The target is a eukaryotic MYND-type domain-containing protein: MAASSTAVVELGFAEPPESPLIAENFPSKIGGRPAWLNPEHILLADQVRCEVCCKPMILLVQLYTPEDYPPEAFHRTIYVFCCKNGSCHKIAWQKSFKVFRSQLPKDNIYWAENESSLDNTTKKKPFAKQCIVCGLLGSKMCGKCNQVNYCSKEHQIEHWTSGQHKIHCNTISTTSIIEEHNNQCRKLVLFPEFEIVTEQEGRDQEEENEDGERDGDNNSSNSKALVPVGDEIYENTSVDVDKAFLKFQKRIEPHPEQILRYNRLEYESEKNPGPLWVSDIDKPTVQDINPCPHCGQERTMEFQILSTLLNYLEINHLQQSSLDWGTLLIYSCKNNCHIENMYYINEILWRQNFSDDGLKWKRDPK

The starting design is a 73-residue minibinder: MSLDEFQIYLFLRYLIFKVIGEGYQILNMQIFDYEDYFEAKFKLNNDPFRYTAILYKENGSIKFKFELFKFKN

In silico complex, binder last:
Amino acid sequence: MAASSTAVVELGFAEPPESPLIAENFPSKIGGRPAWLNPEHILLADQVRCEVCCKPMILLVQLYTPEDYPPEAFHRTIYVFCCKNGSCHKIAWQKSFKVFRSQLPKDNIYWAENESSLDNTTKKKPFAKQCIVCGLLGSKMCGKCNQVNYCSKEHQIEHWTSGQHKIHCNTISTTSIIEEHNNQCRKLVLFPEFEIVTEQEGRDQEEENEDGERDGDNNSSNSKALVPVGDEIYENTSVDVDKAFLKFQKRIEPHPEQILRYNRLEYESEKNPGPLWVSDIDKPTVQDINPCPHCGQERTMEFQILSTLLNYLEINHLQQSSLDWGTLLIYSCKNNCHIENMYYINEILWRQNFSDDGLKWKRDPK
Amino acid sequence: MSLDEFQIYLFLRYLIFKVIGEGYQILNMQIFDYEDYFEAKFKLNNDPFRYTAILYKENGSIKFKFELFKFKN
């Protein structure tokens, strides 16, 4: 029996974590070091290097997205990595993000699922050594002390300096001072860590006005045009918004702080409302969203990250070449497919920027 | 940046992209909150002018009509 239901959009919000966001609690989070769903097999720096600057990318978000089917998707996490260097995104945004899907069955050797969990004598699987800075696979080690692992030379150098390892290497220092200095290094390298909490969008209250025309802009004769006092005006322009931008602003207005929208279609009888676009152009084509190379099924939109997230990243928006997007769309294999011995499956990100619709007015700068 | 400032910043980025084009970054942004509008004063990188944007309010929210003024330094 198929149940007809309305698609539900889950809104994501950034909140300071009340407790550490550890892997065994399957967190959804912004920034920080990844909380690895599979703690034995974690990503290497070379799997997440920016293809423009070649530096290891850092975690932007990870989202815990469990699925009922197949059994191997019982635990499921999507990781989005991002180059921190905004100029790389201006050169080639396609090369400045990577998305990975990681899955585990309900019964696995890492996380106990029942209340009769094993006693303290159970053997843990070897957890991967993590880079002290970023949490990627720590395949390199400090050659002087042999006590610290790194994903890359870049993070070894950063830990030596801003992490104060130069002082702590081959010395007896207190654990609390070492960890304080590690956290100082992490703050320079990583995005700030926030928990992602979700709530359902109030769809019943909002849906009735979706086919609306552009509203509230029909009576420009009643507008008070204000001229700034004290200076001679060189030029002025009045700007009208396009339909996609208007729809976007009206949809987010009830909760302007939302950073993420999760709207994966779960039932075939339900229409997916699709992405909330910021522009009528710069949308992916069918050729841009290739089918899953492992099972052949289509990739479908799972969630989108809004530009609001940028305000949580501690970046200077007013600097040249700052990190920027209109929205990011994450597409993933419709089947949640599982491939033996493949612990991370690449998925697709699309960046939509703002419209250049209506650029008939051109500035000759001088 | 507060949520309100960031929302205005996003509107300014949309405005600059639409009116002037790509490749500009907003610098030295100051926002003034008046009863019927927001006033944002700013500069752009590699651009000799000063800018003022007026973002009209309706019911406490930004109306989807903007004015952009350009001044010589």

At the site, the binder's first helix lies across target residues including Phe245, Pro256 and Phe354, while its fourth strand forms backbone hydrogen bonds along the target's Tyr234 to Val239 stretch. All structures and binding effects here are computed, not measured. Each mutant of the binder is made from, and compared with, the baseline: the best design so far.

## Positions 19 and 69

Problem: In brief, how is p.Val19Ser + p.Phe69Pro expected to affect binding?

Solution: It is expected to diminish binding, so the baseline stays. Binder Val19, in the helix, rests against target Thr237, Val239 and Trp361; binder Phe69, in the fourth strand, meets target Leu226, Ile233 and Asn236. The mutant cannot be placed reliably. Serine offers less hydrophobic surface and proline may distort the strand, so either could be responsible.

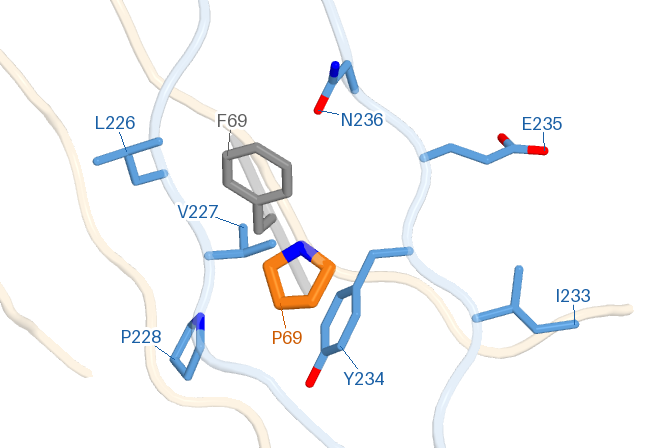
The p.Phe69Pro mutation, old side chain gray and new orange, with target Leu226, Ile233 and Asn236 in blue. These views use one predicted model apiece and draw its polar contacts as dashes; only those that persist from model to model count as bonds in the text.

## Positions 56 and 71

Problem: Could p.Tyr56Asp + p.Phe71Val give the binder a tighter hold?

Solution: No, a looser hold is predicted, and both are dropped. Binder Tyr56, in the third strand, only grazes the target, whereas binder Phe71, in the fourth, covers target Pro228 and Asp231 to Ile233. No dependable arrangement emerges. Valine may be too small, or aspartate may unsettle the sheet.

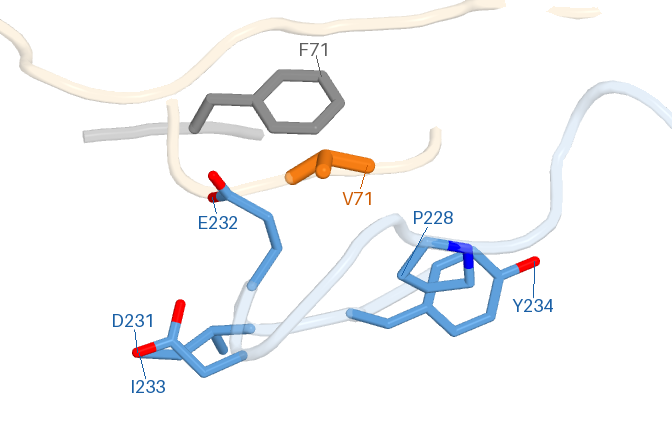
The p.Phe71Val mutation beside target Pro228, Asp231, Glu232 and Ile233.

## Positions 17 and 49

Problem: Does p.Phe17Leu + p.Phe49Met strengthen or weaken the complex?

Solution: Neither, by prediction, so the baseline stands. In the binder's helix, Leu17 keeps phenylalanine's contact with target Phe354 and adds Ser355; in a binder loop, Met49 still meets target Tyr234. Nonaromatic hydrophobic side chains apparently suffice.

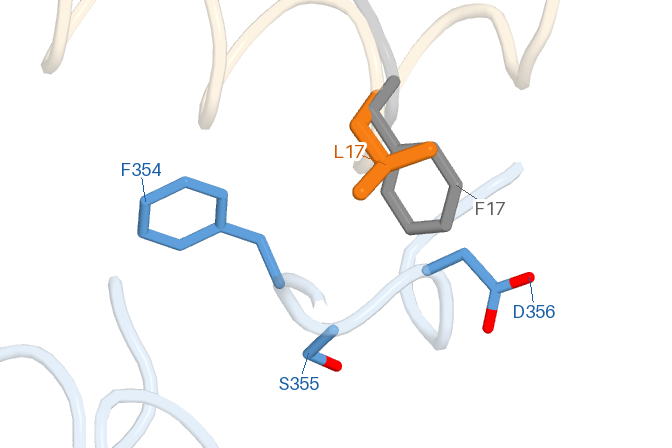
The p.Phe17Leu mutation beside target Phe354 and Ser355.

## Position 69

Problem: What is the expected effect of p.Phe69Trp?

Solution: Essentially no effect is expected, and it is not kept. The larger ring retains target Asn236 but trades Leu226 and Ile233 for Pro228 and Tyr234. Binder Leu10 gains target Ser307, while binder Arg50 loses its salt bridge and Phe66 its backbone pairing. Gains and losses may cancel.

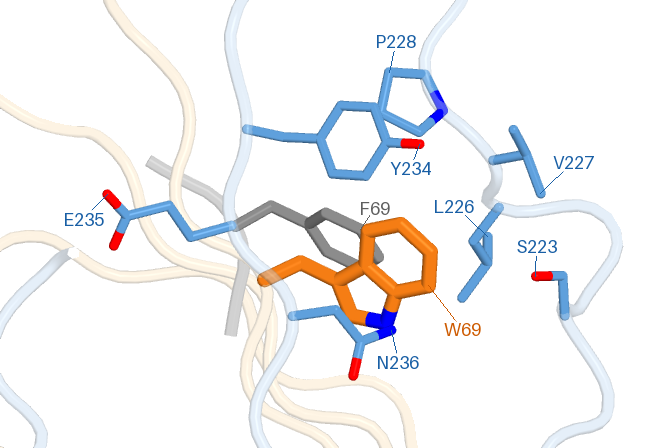
The p.Phe69Trp mutation among target Leu226, Pro228, Tyr234 and Asn236.

## Position 17

Problem: Could p.Phe17Leu alone tighten the hold?

Solution: No, the predicted hold stays similar, and the binder keeps Phe17. Leucine again preserves contact with target Phe354 and reaches Ser355, suggesting that this patch needs no aromatic partner.

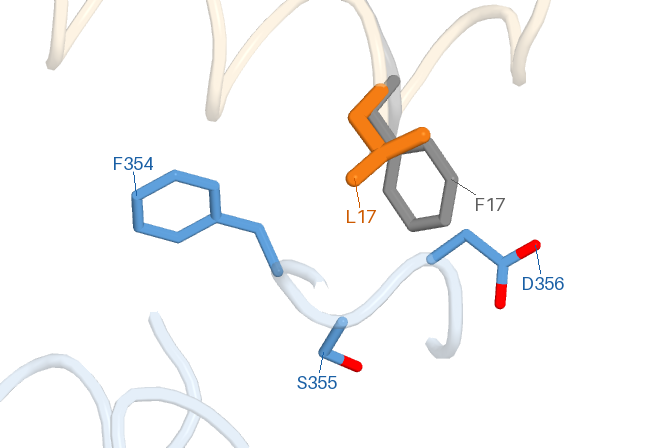
The p.Phe17Leu mutation with target Phe354, Ser355 and Asp356.

## Position 14

Problem: Does p.Tyr14Asn strengthen or weaken the complex?

Solution: It weakens the modelled complex and is discarded. Binder Tyr14 extends from the helix to lie against target Val241 and Phe245 and hydrogen-bond to the Asp242 backbone. The mutant's placement is uncertain, but asparagine is probably too short and polar to do both jobs.

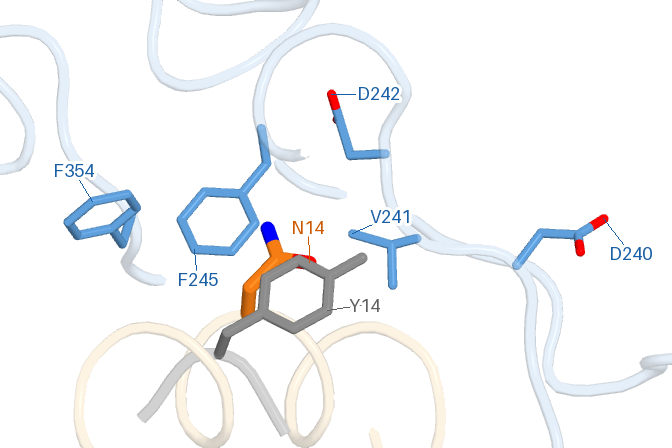
The p.Tyr14Asn mutation near target Val241, Asp242 and Phe245.

## Positions 13 and 18

Problem: What should we expect from p.Arg13Gly + p.Lys18Arg?

Solution: Diminished binding is expected, so neither is kept. On the binder's helix, Arg13 forms a salt bridge with target Asp324 and touches Phe354; binder Lys18 meets target Val239 and hydrogen-bonds to the Asp240 backbone. No trustworthy pose results. Glycine may destabilize the helix, or the bulkier arginine may fit poorly.

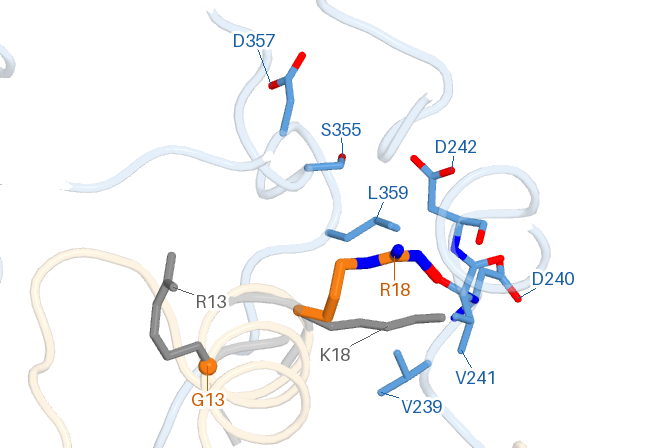
The p.Arg13Gly + p.Lys18Arg mutations with target Val239, Asp240 and Asp357.

## Positions 45 and 52

Problem: Could p.Asn45Gly + p.Thr52Val make the grip firmer?

Solution: No, the computed grip is similar, and the baseline remains. Binder Asn45, in a loop, just brushes target Gln320, and glycine makes no lasting contact. Neither threonine nor valine engages the target steadily from the third strand. Both positions seem peripheral.

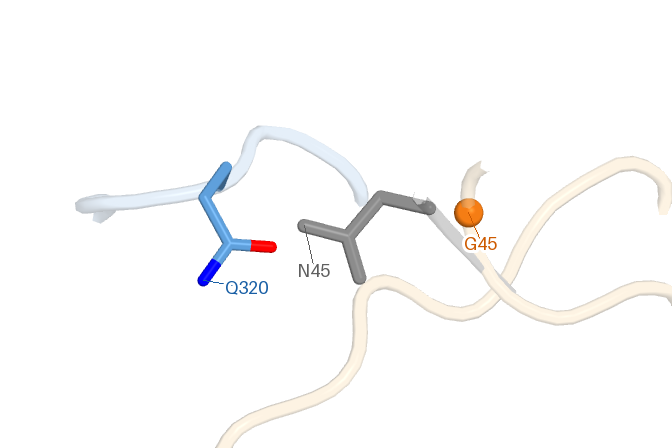
The p.Asn45Gly mutation near target Gln320.

## Position 3

Problem: Does p.Leu3Lys strengthen or weaken the complex?

Solution: It greatly strengthens the predicted complex and becomes the baseline. Early in the binder's helix, lysine keeps leucine's packing against target Pro256 and Glu257 and adds a hydrogen bond to the Pro254 backbone. Its long stem and positive tip plausibly suit a proline flanked by a backbone carbonyl and an acid. The pose also shifts, bringing binder Phe6 onto target Pro256, Glu257 and Tyr312, so the gain may extend beyond the new bond.

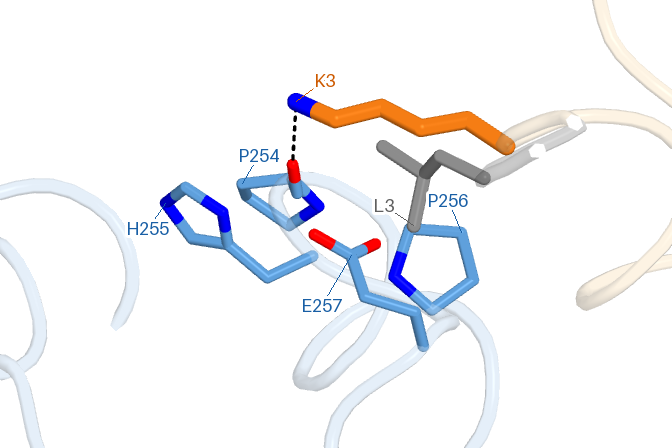
The p.Leu3Lys mutation near target Pro254, Pro256 and Glu257, with the old binder overlaid on the new pose.

## Positions 13 and 20

Problem: Briefly, what is the expected effect of p.Arg13Gln + p.Ile20Tyr?

Solution: Little change is expected, and neither helix mutation is adopted. Glutamine exchanges arginine's salt bridge to target Asp324 and contact with Leu310 for hydrogen bonds to Ser307. Tyrosine exchanges isoleucine's packing against target Trp361 for a hydrogen bond to Glu235. The new bonds may compensate for the losses.

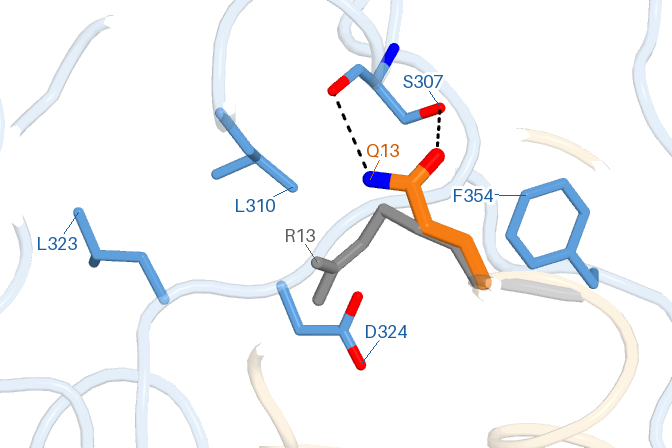
The p.Arg13Gln mutation among target Ser307, Leu310 and Asp324.

## Position 20

Problem: Could p.Ile20Phe give a tighter hold?

Solution: No, the modelled hold is much the same, so binder Ile20 stays. Both side chains lean on target Trp361, and the extra bulk apparently adds little.

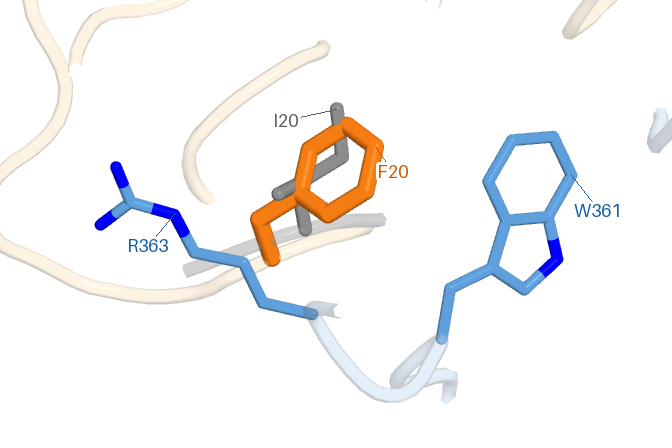
The p.Ile20Phe mutation beside target Trp361 and Arg363.

## Positions 13 and 37

Problem: Is the complex stronger or weaker with p.Arg13Glu + p.Tyr37Trp?

Solution: It is predicted to be far weaker, and the pair is rejected. Binder Glu13 hydrogen-bonds to target Ser307 but lacks the bridge to Asp324. Glutamine made a similar trade without a net penalty, so repulsion between the acids is plausible. However, binder position 37, in the second strand, also switches from target Leu226 to Ala225, and tryptophan may share the blame.

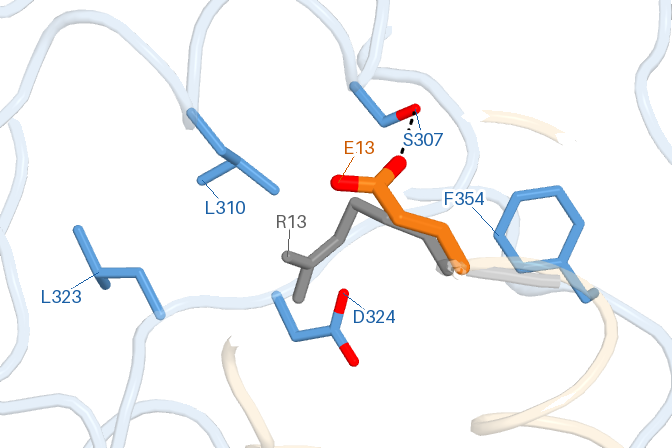
The p.Arg13Glu mutation among target Ser307, Leu310 and Asp324.

## Positions 6 and 20

Problem: How is p.Phe6Ala + p.Ile20Phe expected to affect binding?

Solution: No appreciable effect is expected, leaving the baseline unchanged. In the binder's helix, Ala6 keeps target Pro256 and Glu257 but gives up Thr308 and Tyr312, while binder Phe20 only skims target Trp361. Binder Tyr9 now reaches target Thr308, perhaps making up for the missing ring.

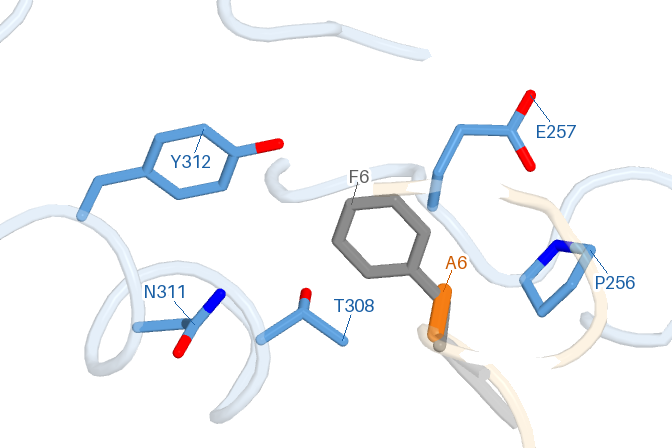
The p.Phe6Ala mutation near target Pro256, Glu257, Thr308 and Tyr312.

## Position 11

Problem: Might p.Phe11Trp tighten the grip?

Solution: No, a similar grip is predicted, and binder Phe11 stays. Tryptophan keeps this helix position's contacts with target Phe245 and Gln249 and adds Val241. Binder Phe64 loses its backbone pairing with that same valine, possibly offsetting the gain.

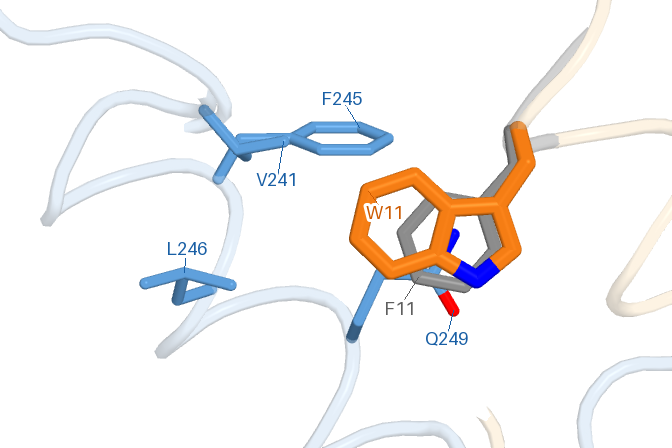
The p.Phe11Trp mutation beside target Val241, Phe245 and Gln249.

## Position 37

Problem: Does p.Tyr37Phe strengthen or weaken the complex?

Solution: It is computed to do neither and is set aside. The ring's contact moves from target Leu226 to Ala225, and the hydroxyl appears dispensable beside these nonpolar residues.

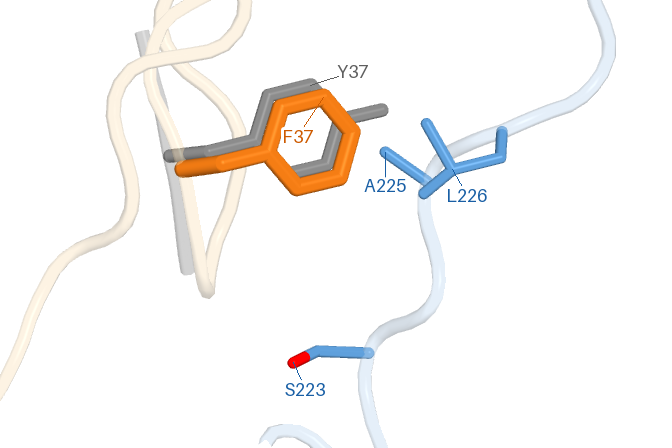
The p.Tyr37Phe mutation beside target Ala225 and Leu226.

## Positions 6 and 66

Problem: What effect should we expect from p.Phe6Ala + p.Phe66Ile?

Solution: Enhanced binding is expected, and both enter the baseline. Binder Ala6 again keeps target Pro256 and Glu257, while binder Tyr9 and Leu10 take over target Thr308. In the fourth strand, binder Ile66 preserves backbone pairing with target Val239 and packing against Val241. Isoleucine's preference for strands may help, since alanine brought no gain in its earlier pairing. Still, neither mutation is tested alone, and the contacts do not clearly explain the improvement.

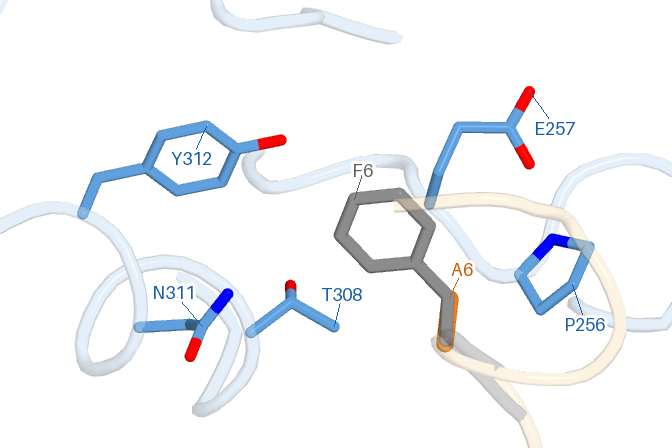
The p.Phe6Ala mutation with target Pro256, Glu257, Thr308 and Asn311.

## What the predictions favor

The best design overall carries p.Leu3Lys + p.Phe6Ala + p.Phe66Ile and is predicted to bind far better than the start: MSKDEAQIYLFLRYLIFKVIGEGYQILNMQIFDYEDYFEAKFKLNNDPFRYTAILYKENGSIKFKIELFKFKN

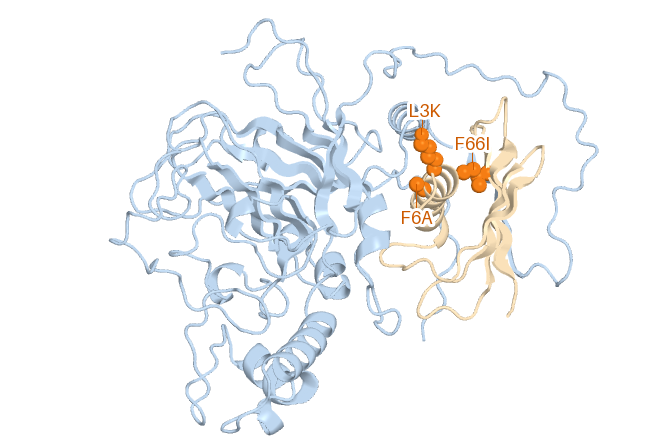
The whole final complex, target pale blue and binder pale orange, with side chains that differ from the start as orange spheres.

On the binder's helix, the predictions most clearly favor lysine at position 3, reaching the target's Pro254 backbone, and tyrosine at 14, combining ring packing with hydrogen bonding. Arginine at 13 complements target Asp324, although glutamine seems tolerable. Binder positions 11, 17 and 20 accept alternative hydrophobic side chains, and alanine at 6 is favored together with isoleucine at 66.

Along the fourth strand, the predictions favor backbone pairing with the target and large hydrophobic rings at binder positions 69 and 71. They argue against asparagine at 14 and, less certainly because the mutations come in pairs, against glutamate or glycine at 13, serine at 19, proline at 69 and valine at 71; arginine at 18, tryptophan at 37 and aspartate at 56 share that suspicion. Simply enlarging a hydrophobic side chain at 11, 20 or 69 brings no predicted gain.